# A minibinder for a PRD domain-containing protein

The target is a PRD domain-containing protein from Faecalibaculum rodentium, possibly just one domain of it. Its site combines an exposed strand near the N-terminus with neighbouring loops and helices.

Target sequence: MLLWLKYTKYYIFNSATDRRKYMDRFQILLESGVIGQGTWEKTETVRTMLEQQLAPGDTLEMLLIHYAMALERQRRQEEIPALEAAVISEVMQDPRYQAASQLLSRIETETQCSFPVPEQQYLLVHLVNLMPA

Starting minibinder, 93 residues: GPEDRLRVERKSARFVASDGLELPLDLTLVSRAGELNVFVSIAGEYFEQNEDLSPEELEEYEREVVYELVEAIREMARERGYELEEVIVEVHN

Co-folded model of the target and the binder:
Amino acid sequence: MLLWLKYTKYYIFNSATDRRKYMDRFQILLESGVIGQGTWEKTETVRTMLEQQLAPGDTLEMLLIHYAMALERQRRQEEIPALEAAVISEVMQDPRYQAASQLLSRIETETQCSFPVPEQQYLLVHLVNLMPA
Amino acid sequence: GPEDRLRVERKSARFVASDGLELPLDLTLVSRAGELNVFVSIAGEYFEQNEDLSPEELEEYEREVVYELVEAIREMARERGYELEEVIVEVHN
Repeated sequence: MLLWLKYTKYYIFNSATDRRKYMDRFQILLESGVIGQGTWEKTETVRTMLEQQLAPGDTLEMLLIHYAMALERQRRQEEIPALEAAVISEVMQDPRYQAASQLLSRIETETQCSFPVPEQQYLLVHLVNLMPA
Repeated sequence: GPEDRLRVERKSARFVASDGLELPLDLTLVSRAGELNVFVSIAGEYFEQNEDLSPEELEEYEREVVYELVEAIREMARERGYELEEVIVEVHN
């Protein structure tokens, strides 16, 4: 059973009349203290990596928000529940899984971080959805 | 750097949805030059009031309540003379 309600989720609502660039979002989160300077810097590194092969868009922004907040949860020693085994099995059977897994490894290496398994699982779901078919 | 000073207000609040659901909220309100950005954090367990709903129905219910919350935030911004730029809602477990 896939129960997405039990997992950490983000909803983003922008003004219909004006939309800022994505960098403004993370600058505001930094200046307001929702994320720290180190998190902001690592998140911008990931954005640069991914934009080399992926277009900007809502799916990329959702990955970046989750990445940044995963770092903040790690700093606060907060845990999230792991994805159900059926969900992870489906992700691992996706033809894009190997590329997404390699990309996650590159992200962790480039930003010198090591996420706990539940955070890796959330990131893999987003990365699989970002990869071309 | 911009010349406008960024103002940050952090507070706990309670939202009451149209069906009577009460949600404790952790709010971060960020204002600058008449623009408002809002970060909201909600514990996801509060959406589980009706055990008869399927997982898909629970997700849709959560989305509907979040939409109501955002509309309430839009009204608050309007009443205070702010232009609401963005609301980010975190539902965590």

The binder's last strand pairs with target residues 9 to 15, its helix lies against target Y11 and F13, and its sheet covers target I28, S32 and V34. All structures here, and every gain, loss or neutral effect, are computational estimates rather than measurements. Replacements are always in the binder, and each variant is compared with the working design, the best so far.

## E86F and I88T

Binder E86 forms a salt bridge with target R25, hydrogen-bonds to N14 and touches I12, while binder I88 rests against R25. What happens with phenylalanine and threonine here?

Prediction: The variant is predicted to bind worse. F86 lies against the target helix and T88 hydrogen-bonds to R25, but these contacts may not repay the lost salt bridge.

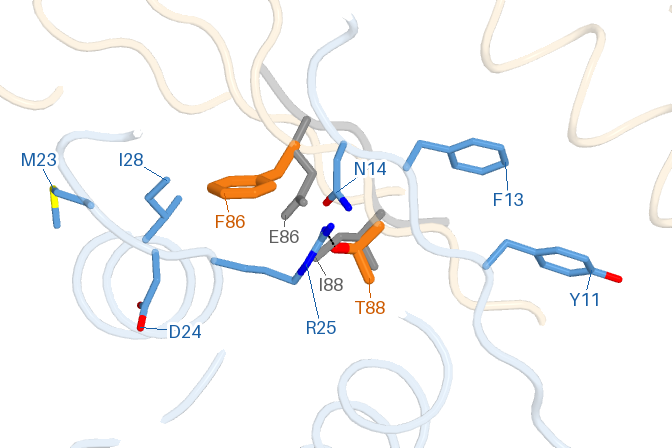
E86F and I88T near target N14, R25 and I28, with old side chains gray, new ones orange and target residues blue. These views use one predicted model apiece and draw its polar contacts as dashes; the text goes by what most predictions agree on, which may be fewer bonds.

## N37I and N93W

Binder N37 touches target I28. Binder N93 hydrogen-bonds to the backbone of target L5 and Y7 and touches K6 and P81. How do two hydrophobic replacements fare?

Prediction: They are expected to reduce affinity sharply. I37 adds contact with target M23, but W93 exchanges the asparagine's hydrogen bonds for a backbone bond to target T8. The loop may favor a compact polar partner.

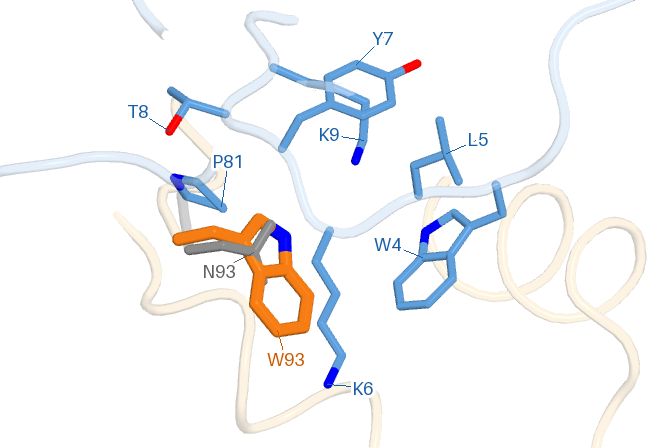
N93W beside target K6, Y7, T8 and P81.

## R32E, F39L and E62D

Binder R32 pairs with target E31, and binder F39 touches target V34. Binder E62 pairs with target K9, touches L5 and hydrogen-bonds to Y11. What follows from one charge reversal and two smaller side chains?

Prediction: Predicted binding is reduced. L39 still reaches target V34, and D62 keeps only the K9 salt bridge. E32 now sits near target E31, making repulsion a likely contributor.

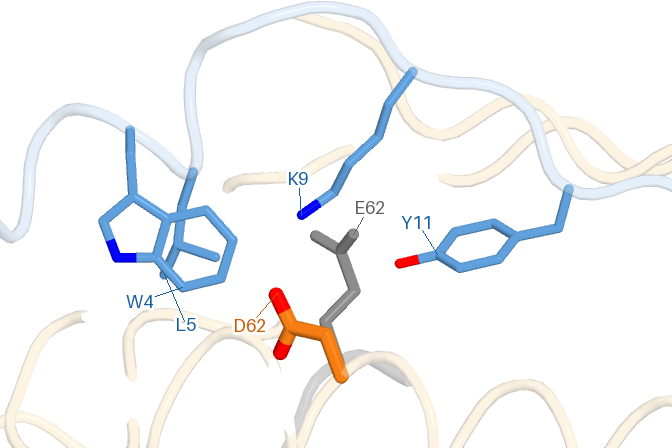
E62D near target L5, K9 and Y11.

## E62D and R63A

Binder E62 contacts target L5, K9 and Y11, and binder R63 also leans on Y11. What does shortening both do?

Prediction: This pair is expected to enhance affinity, and the variant becomes the working design. D62 holds target K9 and Y11, while A63 still touches Y11. Removing a positive charge near K9 may help, though neither replacement is tested alone.

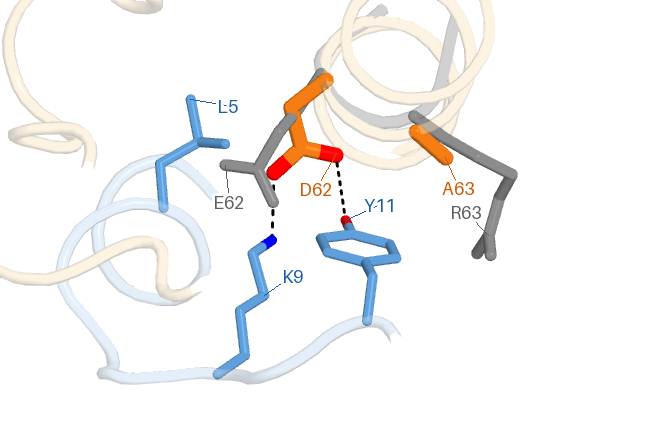
E62D and R63A beside target L5, K9 and Y11.

## V8F, T28W and V70L

Binder V8, T28 and V70 touch target S32, V34 and F13, respectively. Is there room to enlarge all three?

Prediction: The variant is predicted to bind much worse. W28 and L70 keep their partners, but F8 only grazes target S32, and binder R10 loses its hydrogen bond to that residue's backbone. The bulk probably disturbs a close fit.

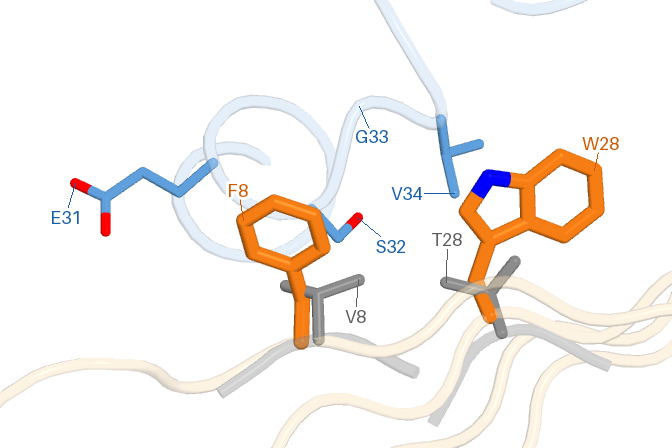
T28W and V8F near target S32, G33 and V34.

## E85D, V89T and N93S

Binder E85 and V89 make backbone bonds with target S15 and Y11, and V89 also lies against the Y11 side chain. Binder N93 contacts target K6 and P81. How much do conservative replacements matter?

Prediction: Together they are predicted to be very damaging, leaving no reliable pose. The strand pairing may be weakened at its middle and both ends, but the cause cannot be isolated.

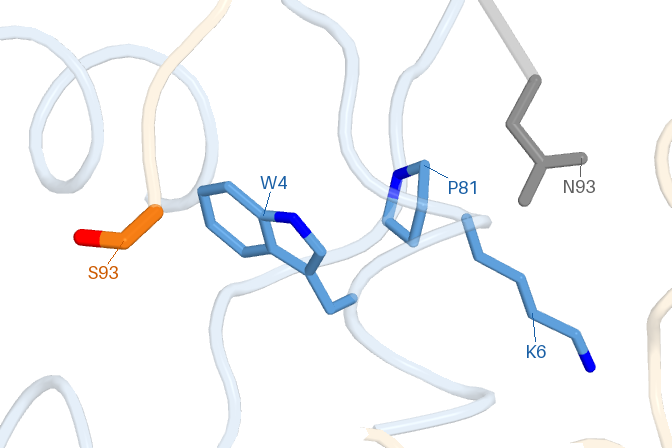
N93S laid onto the working design's pose, near target K6 and P81.

## E56L and V91D

Binder E56 has no lasting target contact. Binder V91 pairs with the backbone of target K9 and touches Y11. What does a charge do in this strand?

Prediction: The pair is predicted to be tolerated, with no clear gain, so the working design stays. L56 remains uninvolved and D91 keeps both contacts. Backbone bonding does not require valine, and nearby target K9 may accommodate the acid.

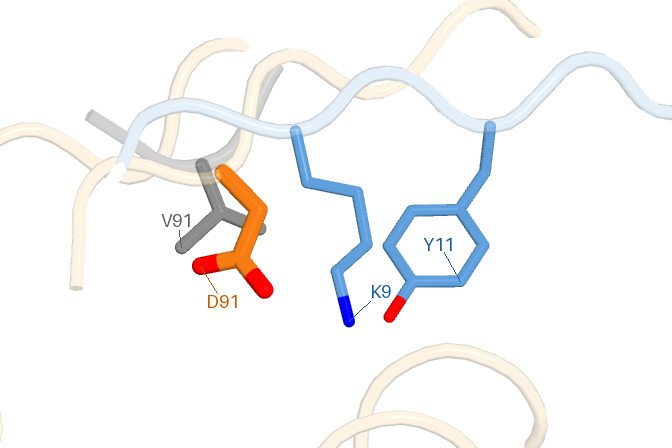
V91D beside target K9 and Y11.

## V8K, D62Y and E90M

Binder V8 touches target S32, and binder D62 holds target K9 and Y11. Binder E90 hydrogen-bonds to target Y10 and pairs with R73. What if a lysine arrives and both acids go?

Prediction: Predicted binding is greatly reduced, and the binder cannot be placed with confidence. Removing the partners of two target positive charges is a plausible cause, as is crowding by binder K8.

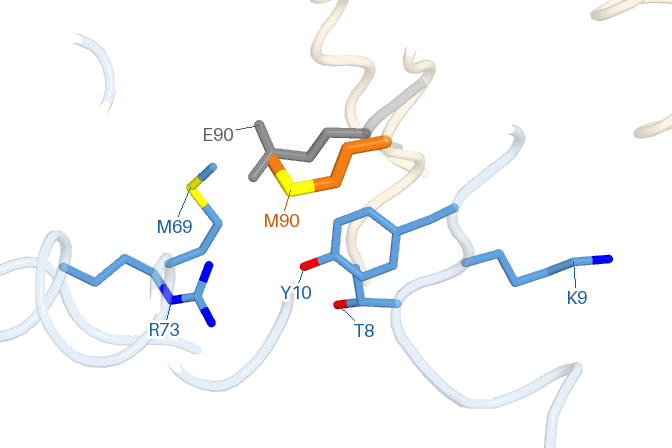
E90M near target Y10, M69 and R73.

## E35Y, G44A and P55K

Binder E35 only brushes target Y22, while binder G44 and P55 have no steady partner in the working design. Can these peripheral positions matter?

Prediction: Predicted binding is improved, and all three replacements are carried forward. Y35 settles against target Y22, as does binder A33, and K55 forms a salt bridge with target E84. A44 makes no steady contact. The gain probably comes from extending the interface at its edges.

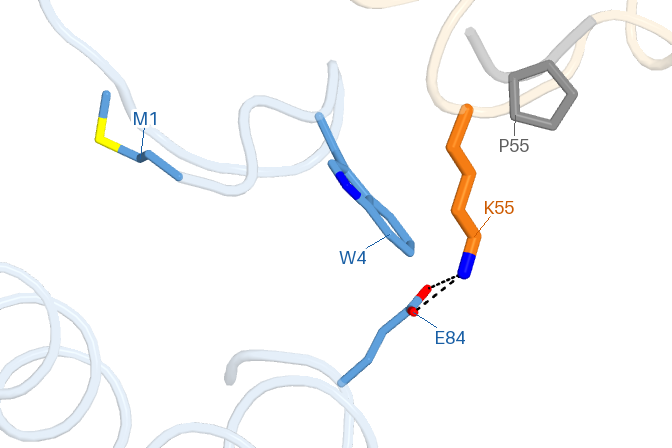
P55K near target M1, W4 and E84.

## F47W and E86Q

Binder F47 has no steady target contact. Binder E86 now bridges both target K21 and R25 and touches I12. What do a larger ring and a neutral amide bring?

Prediction: The combination is expected to hurt badly. W47 scarcely reaches target W4. Q86 hydrogen-bonds to target R25 but forms no salt bridges, and the contacts of binder residues 32, 33 and 35 with target Y22 vanish. The acid may help organize this region.

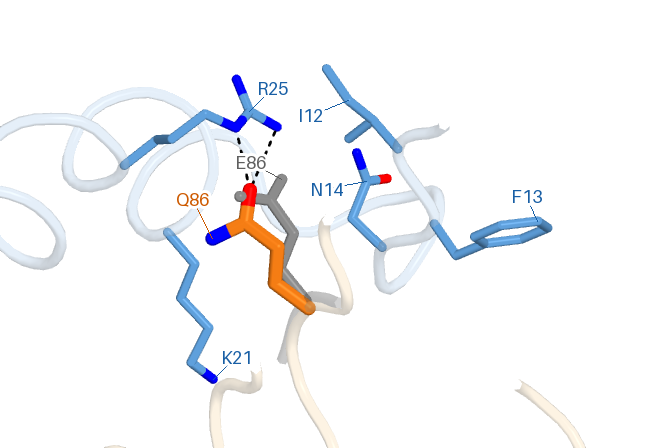
E86Q near target I12, K21 and R25.

## V30F, D62N and E85V

Binder V30 touches target I28, and binder D62 contacts target L5 and K9. Binder E85 bonds to the backbone of target S15 and Y22 and lies against K21. What comes of adding a ring and removing two charges?

Prediction: The variant is predicted to bind far worse, with no trustworthy pose. Crowding at target I28 and lost polar contacts could each contribute.

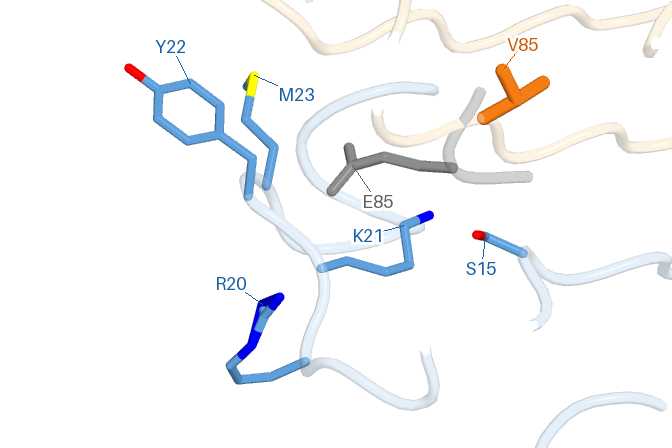
E85V laid onto the working design's pose, near target S15, K21 and Y22.

## D62M and N93I

Binder D62 pairs with target K9, while binder N93 hydrogen-bonds to the backbone of target K6 and touches P81. Can nonpolar contact do the same job?

Prediction: A large reduction in affinity is expected. M62 hardly meets target Y11, and I93 touches target Y7 and P81 without a hydrogen bond. Binder E90 also loses its salt bridge to target R73. The polar interactions seem hard to replace.

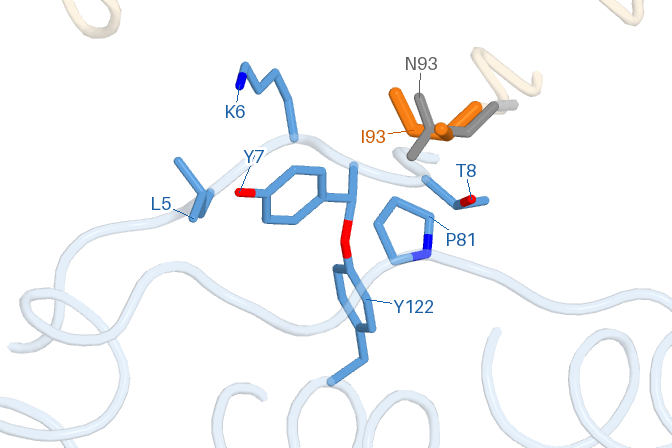
N93I beside target K6, Y7 and P81.

## V8N, E59R and V87K

Binder V8 touches target S32, binder E59 touches target L3, and binder V87 pairs with the backbone of target F13. How does a more positive, more polar binder fare?

Prediction: These replacements are predicted to be severely damaging, and no dependable complex emerges. Positive charge may suit this lysine- and arginine-rich site poorly, and losing two valines may unsettle the binder's sheet.

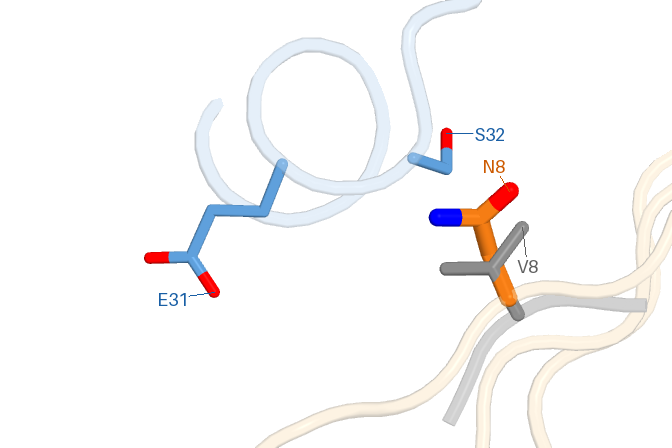
V8N laid onto the working design's pose, near target E31 and S32.

## F47A, E83D and L84K

Binder F47 has no steady partner, and binder E83 and L84 only skim target T17 and S15. What happens when these loop residues change?

Prediction: Predicted binding is strongly reduced, and the pose becomes uncertain. The contacts do not explain this. F47 or L84 may support the binder's own fold.

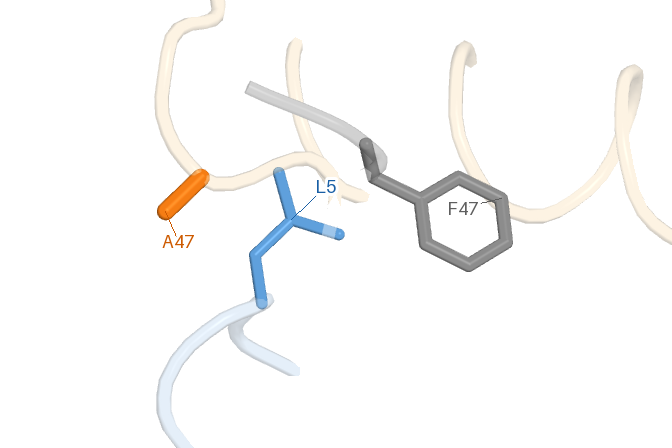
F47A laid onto the working design's pose, near target L5.

## E86L and V89L

Binder E86 bridges target K21 and R25, and binder V89 lies against target Y11. What does leucine do at both positions?

Prediction: It is expected to hurt substantially. L89 keeps its Y11 contacts and L86 touches target R25, but the pose shifts, and binder residues 32, 33 and 35 leave target Y22. The resemblance to the E86Q variant points toward the missing acid.

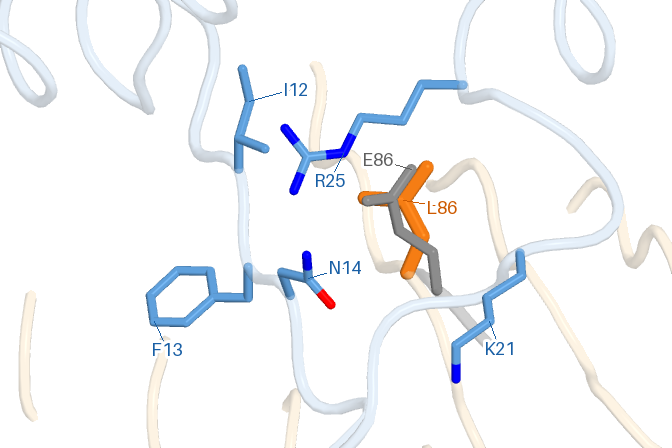
E86L near target I12, K21 and R25.

## V30A and H92N

Binder V30 touches target I28, and binder H92 barely reaches target T8. What is the effect of trimming both?

Prediction: Predicted binding is essentially unchanged, and the working design stays. A30 makes little contact, but binder L6 now touches target I28 and S32, and N92 hydrogen-bonds to target T8. Gains and losses appear to balance.

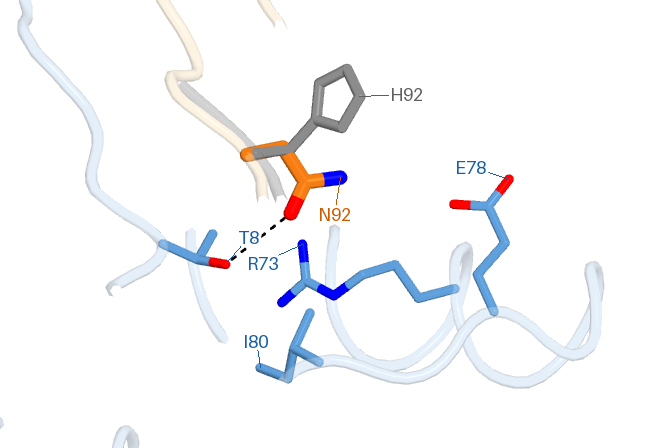
H92N near target T8 and R73.

## E59A, E86D and E90D

Binder E59 touches target L3, binder E86 bridges target K21 and R25, and binder E90 holds target Y10 and R73. Does length matter when the last two keep their charge?

Prediction: The variant is predicted to bind much worse. A59 touches target K6, and D86 keeps both salt bridges. D90, however, loses the R73 bridge and Y10 hydrogen bond, and binder D62 lets go of target K9. Position 90 probably needs glutamate's reach.

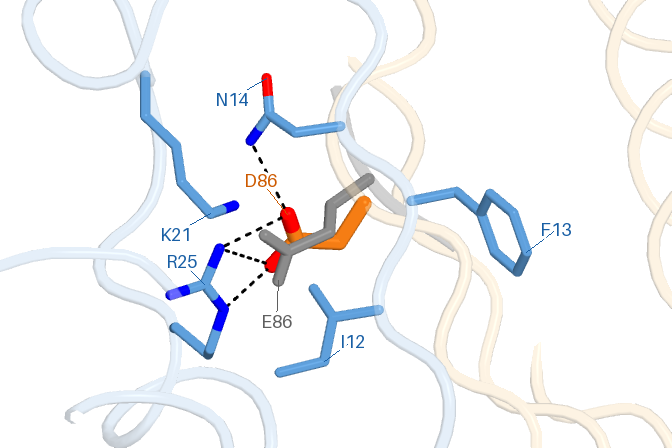
E86D near target N14, K21 and R25.

## The final design and what the target wants

The best design carries E35Y, G44A, P55K, E62D and R63A. It is predicted to bind better than the start, with a confidently modelled interface.

Final sequence: GPEDRLRVERKSARFVASDGLELPLDLTLVSRAGYLNVFVSIAAEYFEQNEDLSKEELEEYDAEVVYELVEAIREMARERGYELEEVIVEVHN

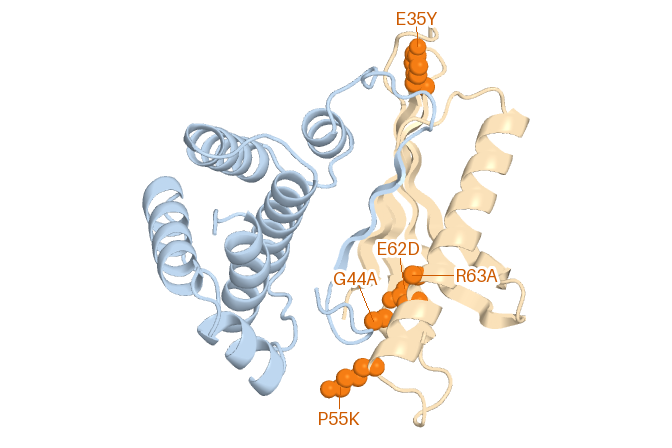
The final complex, with the target pale blue, the binder pale orange and side chains that differ from the start as orange spheres.

The predictions favor a binder strand, residues 85 to 91, paired with the target's exposed strand, with binder V66, V70 and V89 covering target Y11 and F13. Acids should meet the surrounding positive charges: binder D62 at target K9, E86 at K21 and R25, and E90 at R73. Binder N93 supplies a compact polar contact to the target backbone. At the edges, the favored design places binder Y35 against target Y22 and binder K55 opposite target E84.

The predictions argue against neutralizing those acids, shortening binder E90, putting an acid opposite target E31, adding bulk at binder positions 8, 28 and 30, or assuming that loop residues with little target contact are free to change. Binder positions 56, 91 and 92 appear more forgiving, as does a smaller residue at 30. Since every variant combines replacements, each single-position preference remains an inference.